The nanobody in this run covers a patch of a putative phage tail fiber protein made of short strands, with a loop at either side. The target's sequence is: MSVLLKNNARTTLATAISSVDTLIRVRVGHGDMFPTPTKPEEWFPVTIEDESGNIEVCRASLRNGDAISVQRGAEGSQARAFIAGAAVELRLTAGALADLKGMGGAGKLLLNITDAKLEGQ

The starting nanobody, numbered sequentially rather than by an antibody scheme, is: QVQLQESGGGLVQPGGSLRLSCTASESISSLSVVGWYRQISGKERELVARILIKYSRIDYSDSVKGRFTITRDNTKNTVYLQMNSLKRGDTAVYYCNAVKLGEYSASNIWGQGTQVTVSS

This is the structural model for those sequences.
């Protein structure tokens, strides 16, 4: 997997979602604040938070304009309903950090061949 | 709107196999995501397997990796879920799901569901 990050990706839900909806719509014109996956391994984290402090972490795999296809309830969070206006943000999550460590560990792997048994891991 | 029709559910013993089918009313190639979810009684619907069509990337839930295989047949507009080594915990209603993303429009489509029961 290859995580994509982008500064200042913050908006709100344009439409309500149920706990099983795999499609998030953000405010018109705000989709461009978020990355566009172009390769099958690419993804970005999406956090949804409402005024009551309920938080869900999602994984986005596709975006076209303001529409984002996600996997719900990621990283130990629970899928739930959110009303329109709930915050939708790209936050650096534990899963995103774990994915970056896999990508950013090349310096240690280049200097330490004892990890060669791990296939590009 | 795209319509999805599931089939292939039924009763099977633990360790057995079933193959589910989901036929779409339009070309699979025009969709963004097609896959399978399941709802175990008393629980929320959960991902089983999905295909990101543009990339031919397949995502499996951890609970089914190595046992279930999702495939597609574009000539029949059909996606299959081959379920092997079935366990009692796989008993659920299985739903086909499709996502179609446009620049300014999007839809999230569900089939009616097909029951899979694993019991001896």
């Amino acid at each position: 997997m290859s995580v994509l990050l982008k500064n200042n990706a913050r908006t709100t839900l344009a439409t309500a979602i149920s706990s099983v909806d795999t499609l998030i719509r953000v405010r018109v014109g705000h989709g461009d604040m978020f990355p566009t996956p172009t390769k099958p391994e690419e993804w970005f984290p999406v956090t949804i938070e409402d005024e009551s402090g309920n938080i869900e972490v999602c994984r986005a795999s596709l975006r076209n304009g303001d529409a984002i296809s996600v996997q719900r309830g990621a990283e130990g969070s629970q899928a739930r309903a959110f009303i329109a206006g709930a915050a939708v943000e790209l936050r650096l999550t534990a899963g995103a950090l774990a994915d970056l460590k896999g990508m950013g560990g090349a310096g240690k792997l280049l200097l330490n061949i004892t990890d060669a048994k791990l296939e590009g891991q | 709107q795209v319509q999805l029709q599931e089939s292939g559910g039924g009763l099977v013993q633990p360790g057995g196999s079933l193959r589910l089918s989901c036929t779409a009313s339009e070309s699979i190639s025009s969709l963004s995501v097609v896959g399978w979810y399941r709802q175990i009684s008393g629980k929320e619907r959960e991902l089983v397997a999905r295909i990101l069509i543009k990339y031919s990337r397949i995502d499996y839930s951890d609970s089914v990796k190595g046992r279930f295989t999702i495939t597609r047949d574009n000539t029949k507009n059909t996606v299959y879920l081959q379920m092997n080594s079935l366990k009692r915990g796989d008993t659920a209603v299985y739903y086909c799901n499709a996502v179609k993303l446009g620049e300014y429009s999007a839809s999230n489509i569900w089939g009616q569901g097909t029951q899979v029961t694993v019991s001896s």

Its CDR2 meets the target's Pro37–Pro40 loop and the strand residues Ser61 and Leu62. CDR3 lies across the target's Asp21 to Arg25, Leu62, Asn64 and Ala67, while the framework reaches Ser19, Val20 and Thr22. All structures here, and the effect of every edit, come from computation rather than measurement. Edits are always in the binder, and each trial is compared with the best design so far, the reference.

The first trial pairs Tyr55→Ile with Asn108→Gln, and the variant may well bind far less tightly than the reference. Tyr55 lies against the target's Thr38, Lys39, Pro40 and Leu62 and hydrogen-bonds to the Pro37 backbone, while Asn108 bonds to the target's Asp21 and Thr22. Isoleucine removes the ring and glutamine lengthens the amide's reach. The variant cannot be placed reliably on the target, and either edit could be responsible.

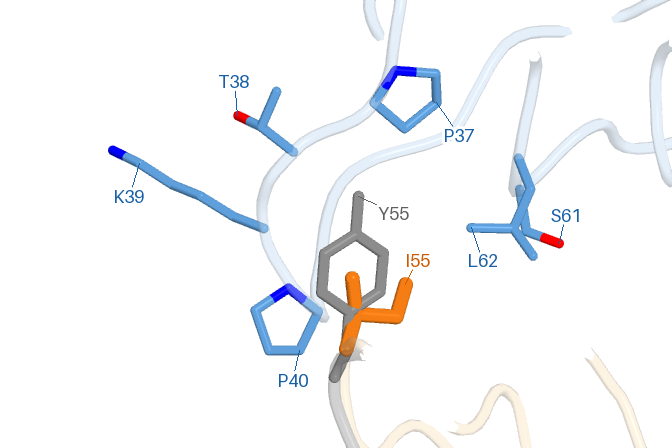
Tyr55→Ile beside the target's Pro37–Pro40 and Leu62, with the old side chain gray, the new one orange and target residues blue. These views use one predicted model apiece and draw its polar contacts as dashes; the text follows the consensus of the predictions, so the two can differ.

Predicted affinity following Ala106→Glu turns out far lower. Ala106 touches the target's Leu23, and its backbone hydrogen-bonds to Arg25. A glutamate might seem a natural partner for that arginine, yet no dependable complex emerges. I suspect a long, charged side chain fits poorly so close to the leucine.

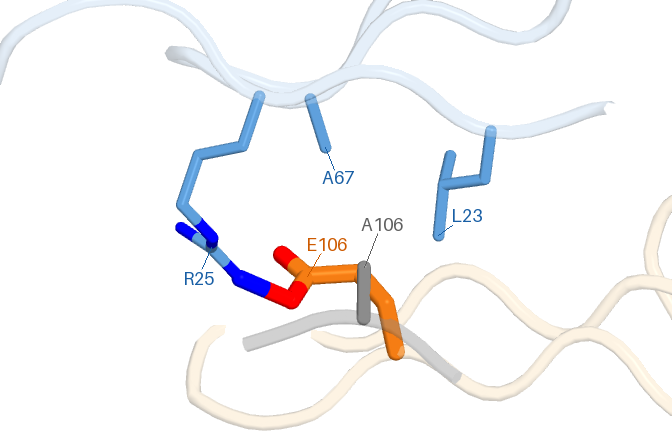
Ala106→Glu with the target's Leu23, Arg25 and Ala67.

Tyr55→Trp probably leaves the binder holding the target more tightly. The hydrogen bond to the target's Pro37 backbone goes, but the indole rests against Pro37 itself and keeps Thr38, Lys39, Pro40 and Leu62. Proline rings and the aliphatic stem of lysine suit a broad aromatic face, which seems to be worth more than the hydroxyl. Trp55 enters the reference.

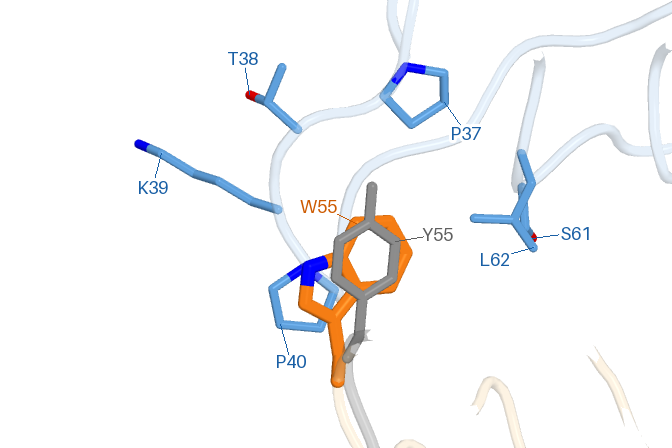
Tyr55→Trp with the target's Pro37–Pro40 and Leu62.

Per the model, Leu101→Phe probably impairs recognition of the target. Leu101 sits on the target's Leu62, with a backbone hydrogen bond to Asn64. Phenylalanine touches more, reaching Leu23 and Ala67 too, but that bond is no longer seen. The ring may shift the CDR3 backbone, at a cost the extra contact does not repay.

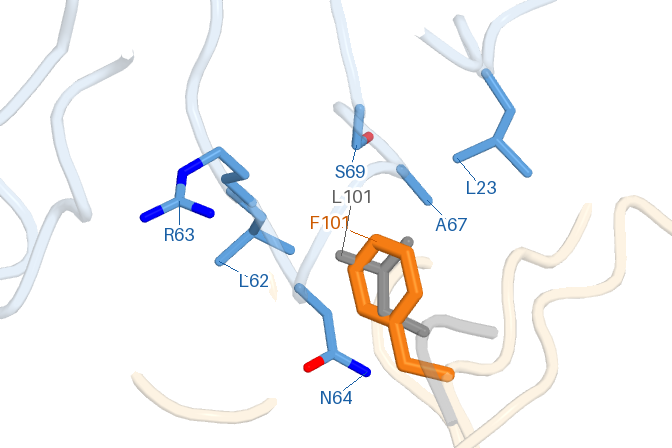
Leu101→Phe among the target's Leu23, Leu62, Asn64 and Ala67.

Taken alone, the Asn108→Ile variant may well bind far less tightly than the reference. Here Asn108 hydrogen-bonds to the target's Thr22 and leans on Leu23. Isoleucine could suit the leucine, but it is branched and cannot make that side-chain bond, which may be why the binder finds no settled position.

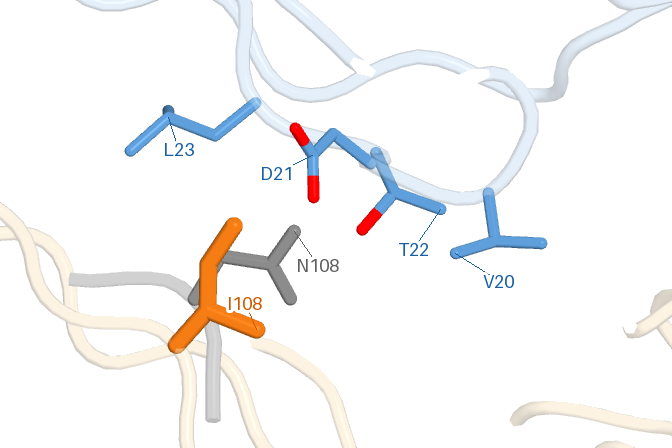
Asn108→Ile with the target's Asp21, Thr22 and Leu23.

With Trp55→Asn and Ala106→Trp together, computed affinity comes out far lower. The first edit takes the large ring off the target's proline-bearing loop, and the second puts one where only a methyl group met the target's Leu23. Lost contact and crowding are both plausible, and without a trustworthy complex I cannot separate them.

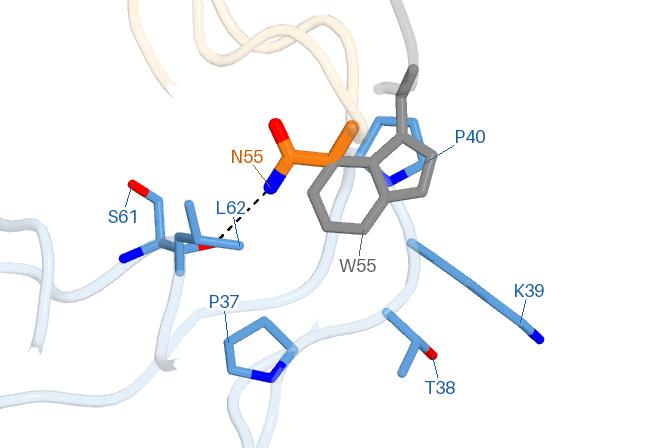
Trp55→Asn with the target's Pro37–Pro40 and Leu62.

Asn97→Thr with Leu101→Asp probably leaves the binder gripping the target far more weakly. Asn97 hydrogen-bonds to the target's Thr22, which the shorter threonine may not reach, and aspartate brings a charge to where leucine met the target's Leu62. The binding geometry becomes uncertain, and neither edit can be singled out.

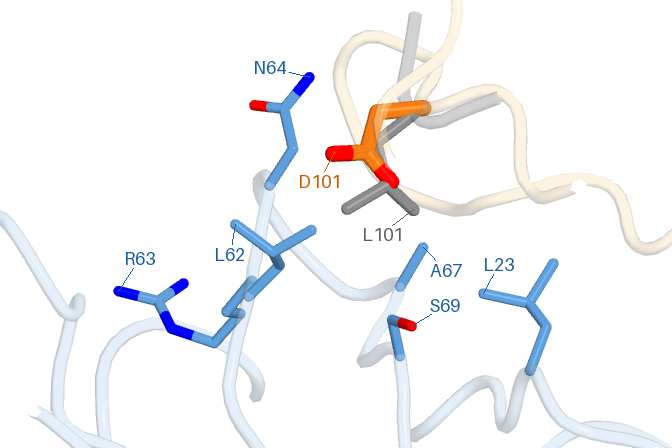
Leu101→Asp, laid onto the earlier design's pose, with the target's Leu62, Asn64 and Ala67.

In the model, Ser32→Asp with Trp55→Tyr severely impairs recognition, leaving no reliable placement. Ser32, in CDR1, only grazes the target's Leu62. Returning to tyrosine gives up the earlier gain, but the starting design docks with that same tyrosine, so a carboxylate next to Leu62 is likely an added burden.

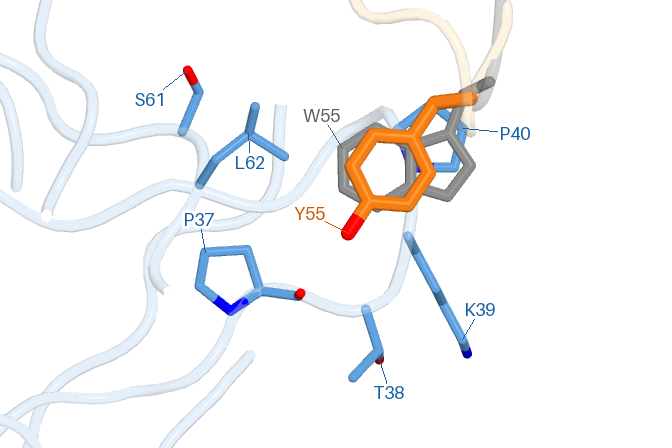
Trp55→Tyr with the target's Pro37–Pro40 and Leu62.

The Val99→Ala variant may well bind about as tightly as the reference. Val99 merely brushes the target's Thr22, Leu23 and Ser69. Alanine makes no lasting contact, while the binder's Leu101 picks up Leu23. The valine appears to contribute little here, but with nothing gained the edit is not kept.

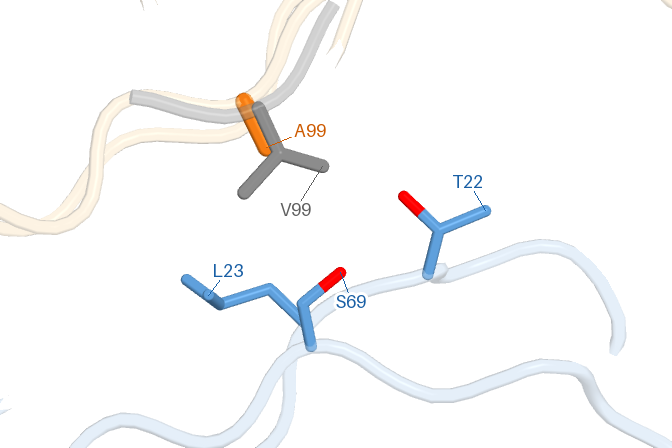
Val99→Ala with the target's Thr22, Leu23 and Ser69.

Modelled affinity after Trp55→Pro and Ala106→Ser is far lower, and the complex is poorly defined. Proline removes the indole from the target's Thr38–Pro40 and constrains the CDR2 backbone, while serine adds a hydroxyl beside the target's Leu23. The proline is chemically more drastic, but the pair does not show whether serine is tolerated.

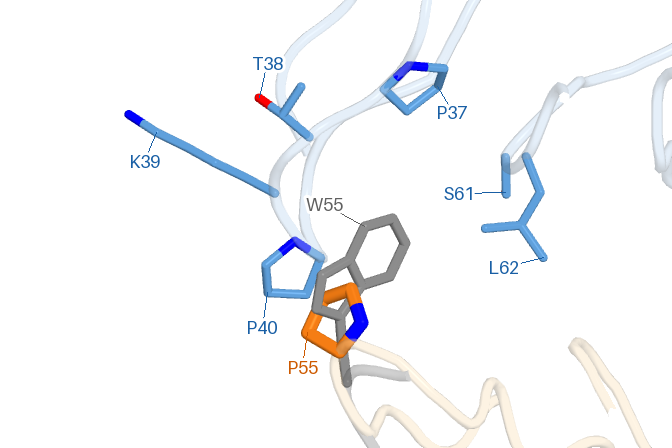
Trp55→Pro, laid onto the earlier design's pose, with the target's Pro37–Pro40 and Leu62.

Gly102→Ala with Ser107→Ala probably leaves the binder more tightly bound. Gly102 has a backbone hydrogen bond to the target's Asn64, which Ala102 only skims, and position 107 stays in faint contact with the target's Leu23 and Arg25. Elsewhere, the binder's Arg50 gains a hydrogen bond to the target's Gln71. The local contacts do not explain the gain; a stiffer CDR3 is one possibility. Both alanines are carried forward, with neither credited alone.

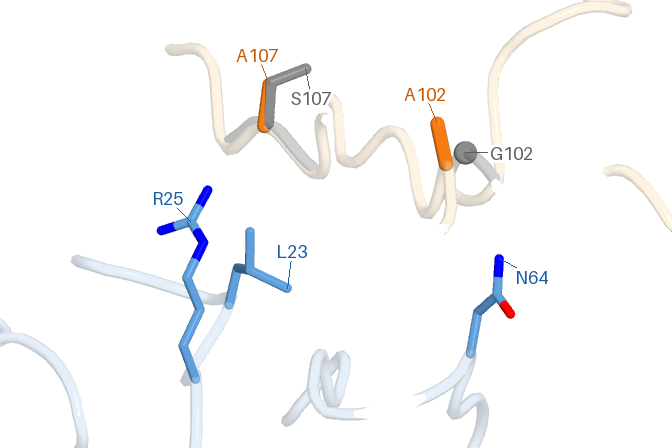
Ser107→Ala and Gly102→Ala with the target's Leu23, Arg25 and Asn64.

According to the model, Asn108→Ser probably enhances recognition. Serine keeps the hydrogen bond to the target's Thr22 but gives up Asp21 and Leu23. The binder's Asn97 settles against Thr22, while its Arg50 loses the bond to Gln71 and its Leu52 leaves Leu62. Set beside the isoleucine result, this suggests the site prefers a compact partner for Thr22, perhaps letting neighbours sit closer. Ser108 joins the reference.

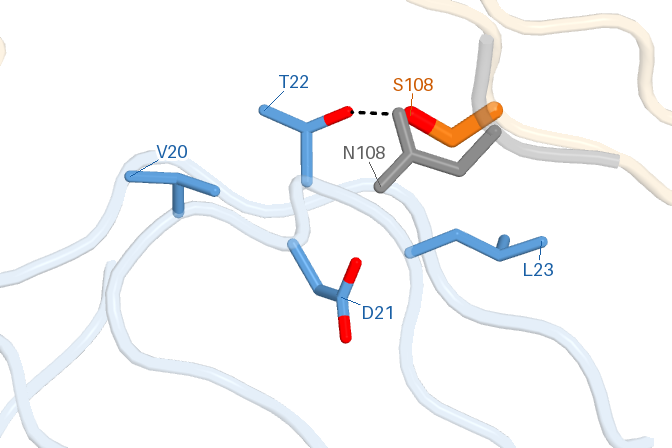
Asn108→Ser with the target's Asp21, Thr22 and Leu23.

The variant carrying Arg57→Ile and Leu101→Asp may well bind far less tightly than the reference. Arg57 rests on the target's Pro40, and Leu101 now lies against the target's Leu62, Arg63 and Ala67. No convincing complex forms, despite the arginine near the new aspartate. Asp101 has now accompanied a steep predicted loss twice, which fits a preference for a hydrophobic residue, though it is never tested alone.

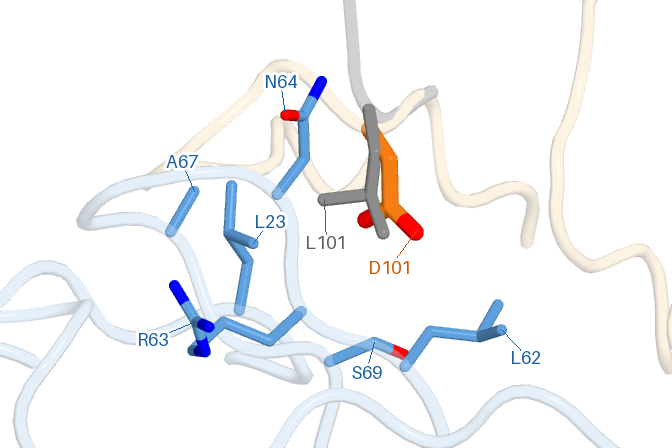
Leu101→Asp, laid onto the earlier design's pose, with the target's Leu62, Arg63 and Ala67.

Following Trp55→Tyr and Val99→Ala, expected affinity is far lower. Tyrosine regains its hydrogen bond to the target's Pro37 backbone and covers the same residues as the indole. Alanine again withdraws from the target, the binder's Leu101 reaches Leu23, and its Asn97 lies less snugly against Thr22. Since Val99→Ala was neutral earlier, the smaller ring is the likelier cause, although the background differs and the edits may interact.

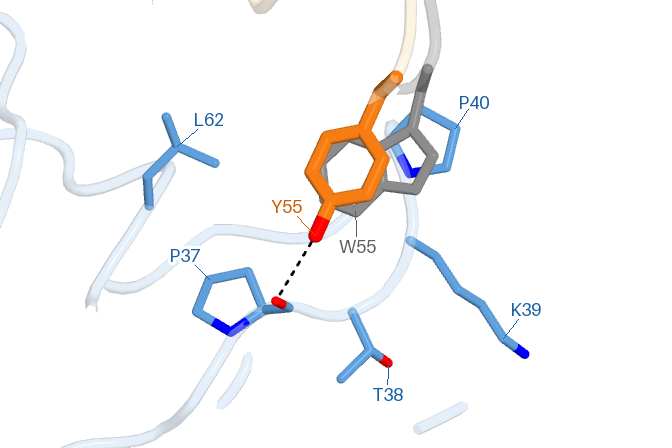
Trp55→Tyr with the target's Pro37–Pro40 and Leu62.

Trp55→Met probably leaves the binder far less tightly bound. Methionine touches the same target residues, Thr38, Lys39, Pro40 and Leu62. Farther off, the binder's Arg50 slips from Gln71, its Asn97 eases away from Thr22, and its Leu101 trades side-chain contact with Arg63 for Asn64. I infer that a thin, flexible chain cannot seat the binder as a broad, rigid ring does, even with the same neighbours.

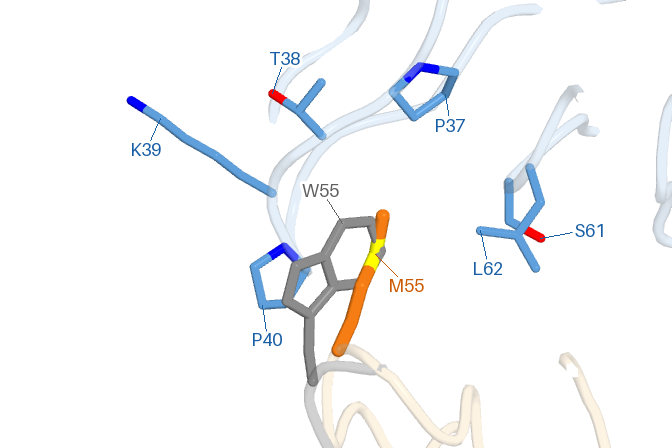
Trp55→Met with the target's Pro37–Pro40 and Leu62.

The best design overall carries Tyr55→Trp, Gly102→Ala, Ser107→Ala and Asn108→Ser. It has a confidently modelled interface and is predicted to bind far better than the start. Its sequence is: QVQLQESGGGLVQPGGSLRLSCTASESISSLSVVGWYRQISGKERELVARILIKWSRIDYSDSVKGRFTITRDNTKNTVYLQMNSLKRGDTAVYYCNAVKLAEYSAASIWGQGTQVTVSS

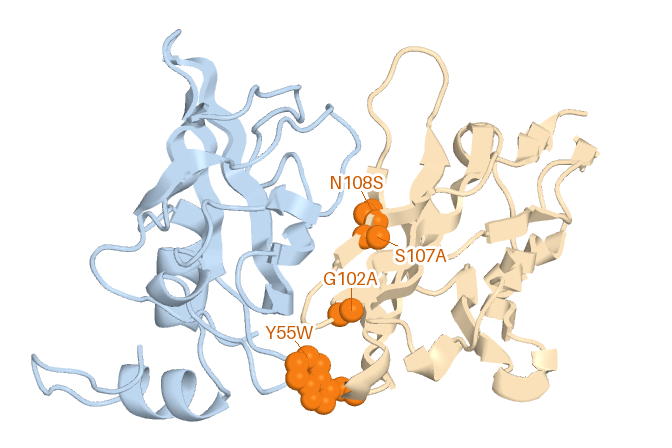
The whole final complex, with the target pale blue, the binder pale orange and the side chains that differ from the start as orange spheres.

For this target, the predictions favor a large aromatic at binder position 55, tryptophan above tyrosine, against the target's Thr38–Pro40 and Leu62. At 101 they favor leucine, lying on the target's Leu62 with its backbone bonded to Asn64. They favor a small polar residue at 108, best of all serine, which shares the target's Thr22 with the binder's Asn97. Alanine suits 106, where the backbone bonds to the target's Arg25, and the alanines at 102 and 107 help as a pair. The binder's Arg50 on Ser61, Arg57 on Pro40, and framework Tyr37, Arg45 and Trp110 around Val20 and Thr22 complete the interface, though none is tested alone.

The predictions argue against methionine at 55, phenylalanine at 101, glutamate at 106 and isoleucine at 108. With less certainty, since these come from paired edits, they also discourage other non-aromatic residues at 55, bulk at 106, and aspartate at 32 or 101, beside the target's Leu62.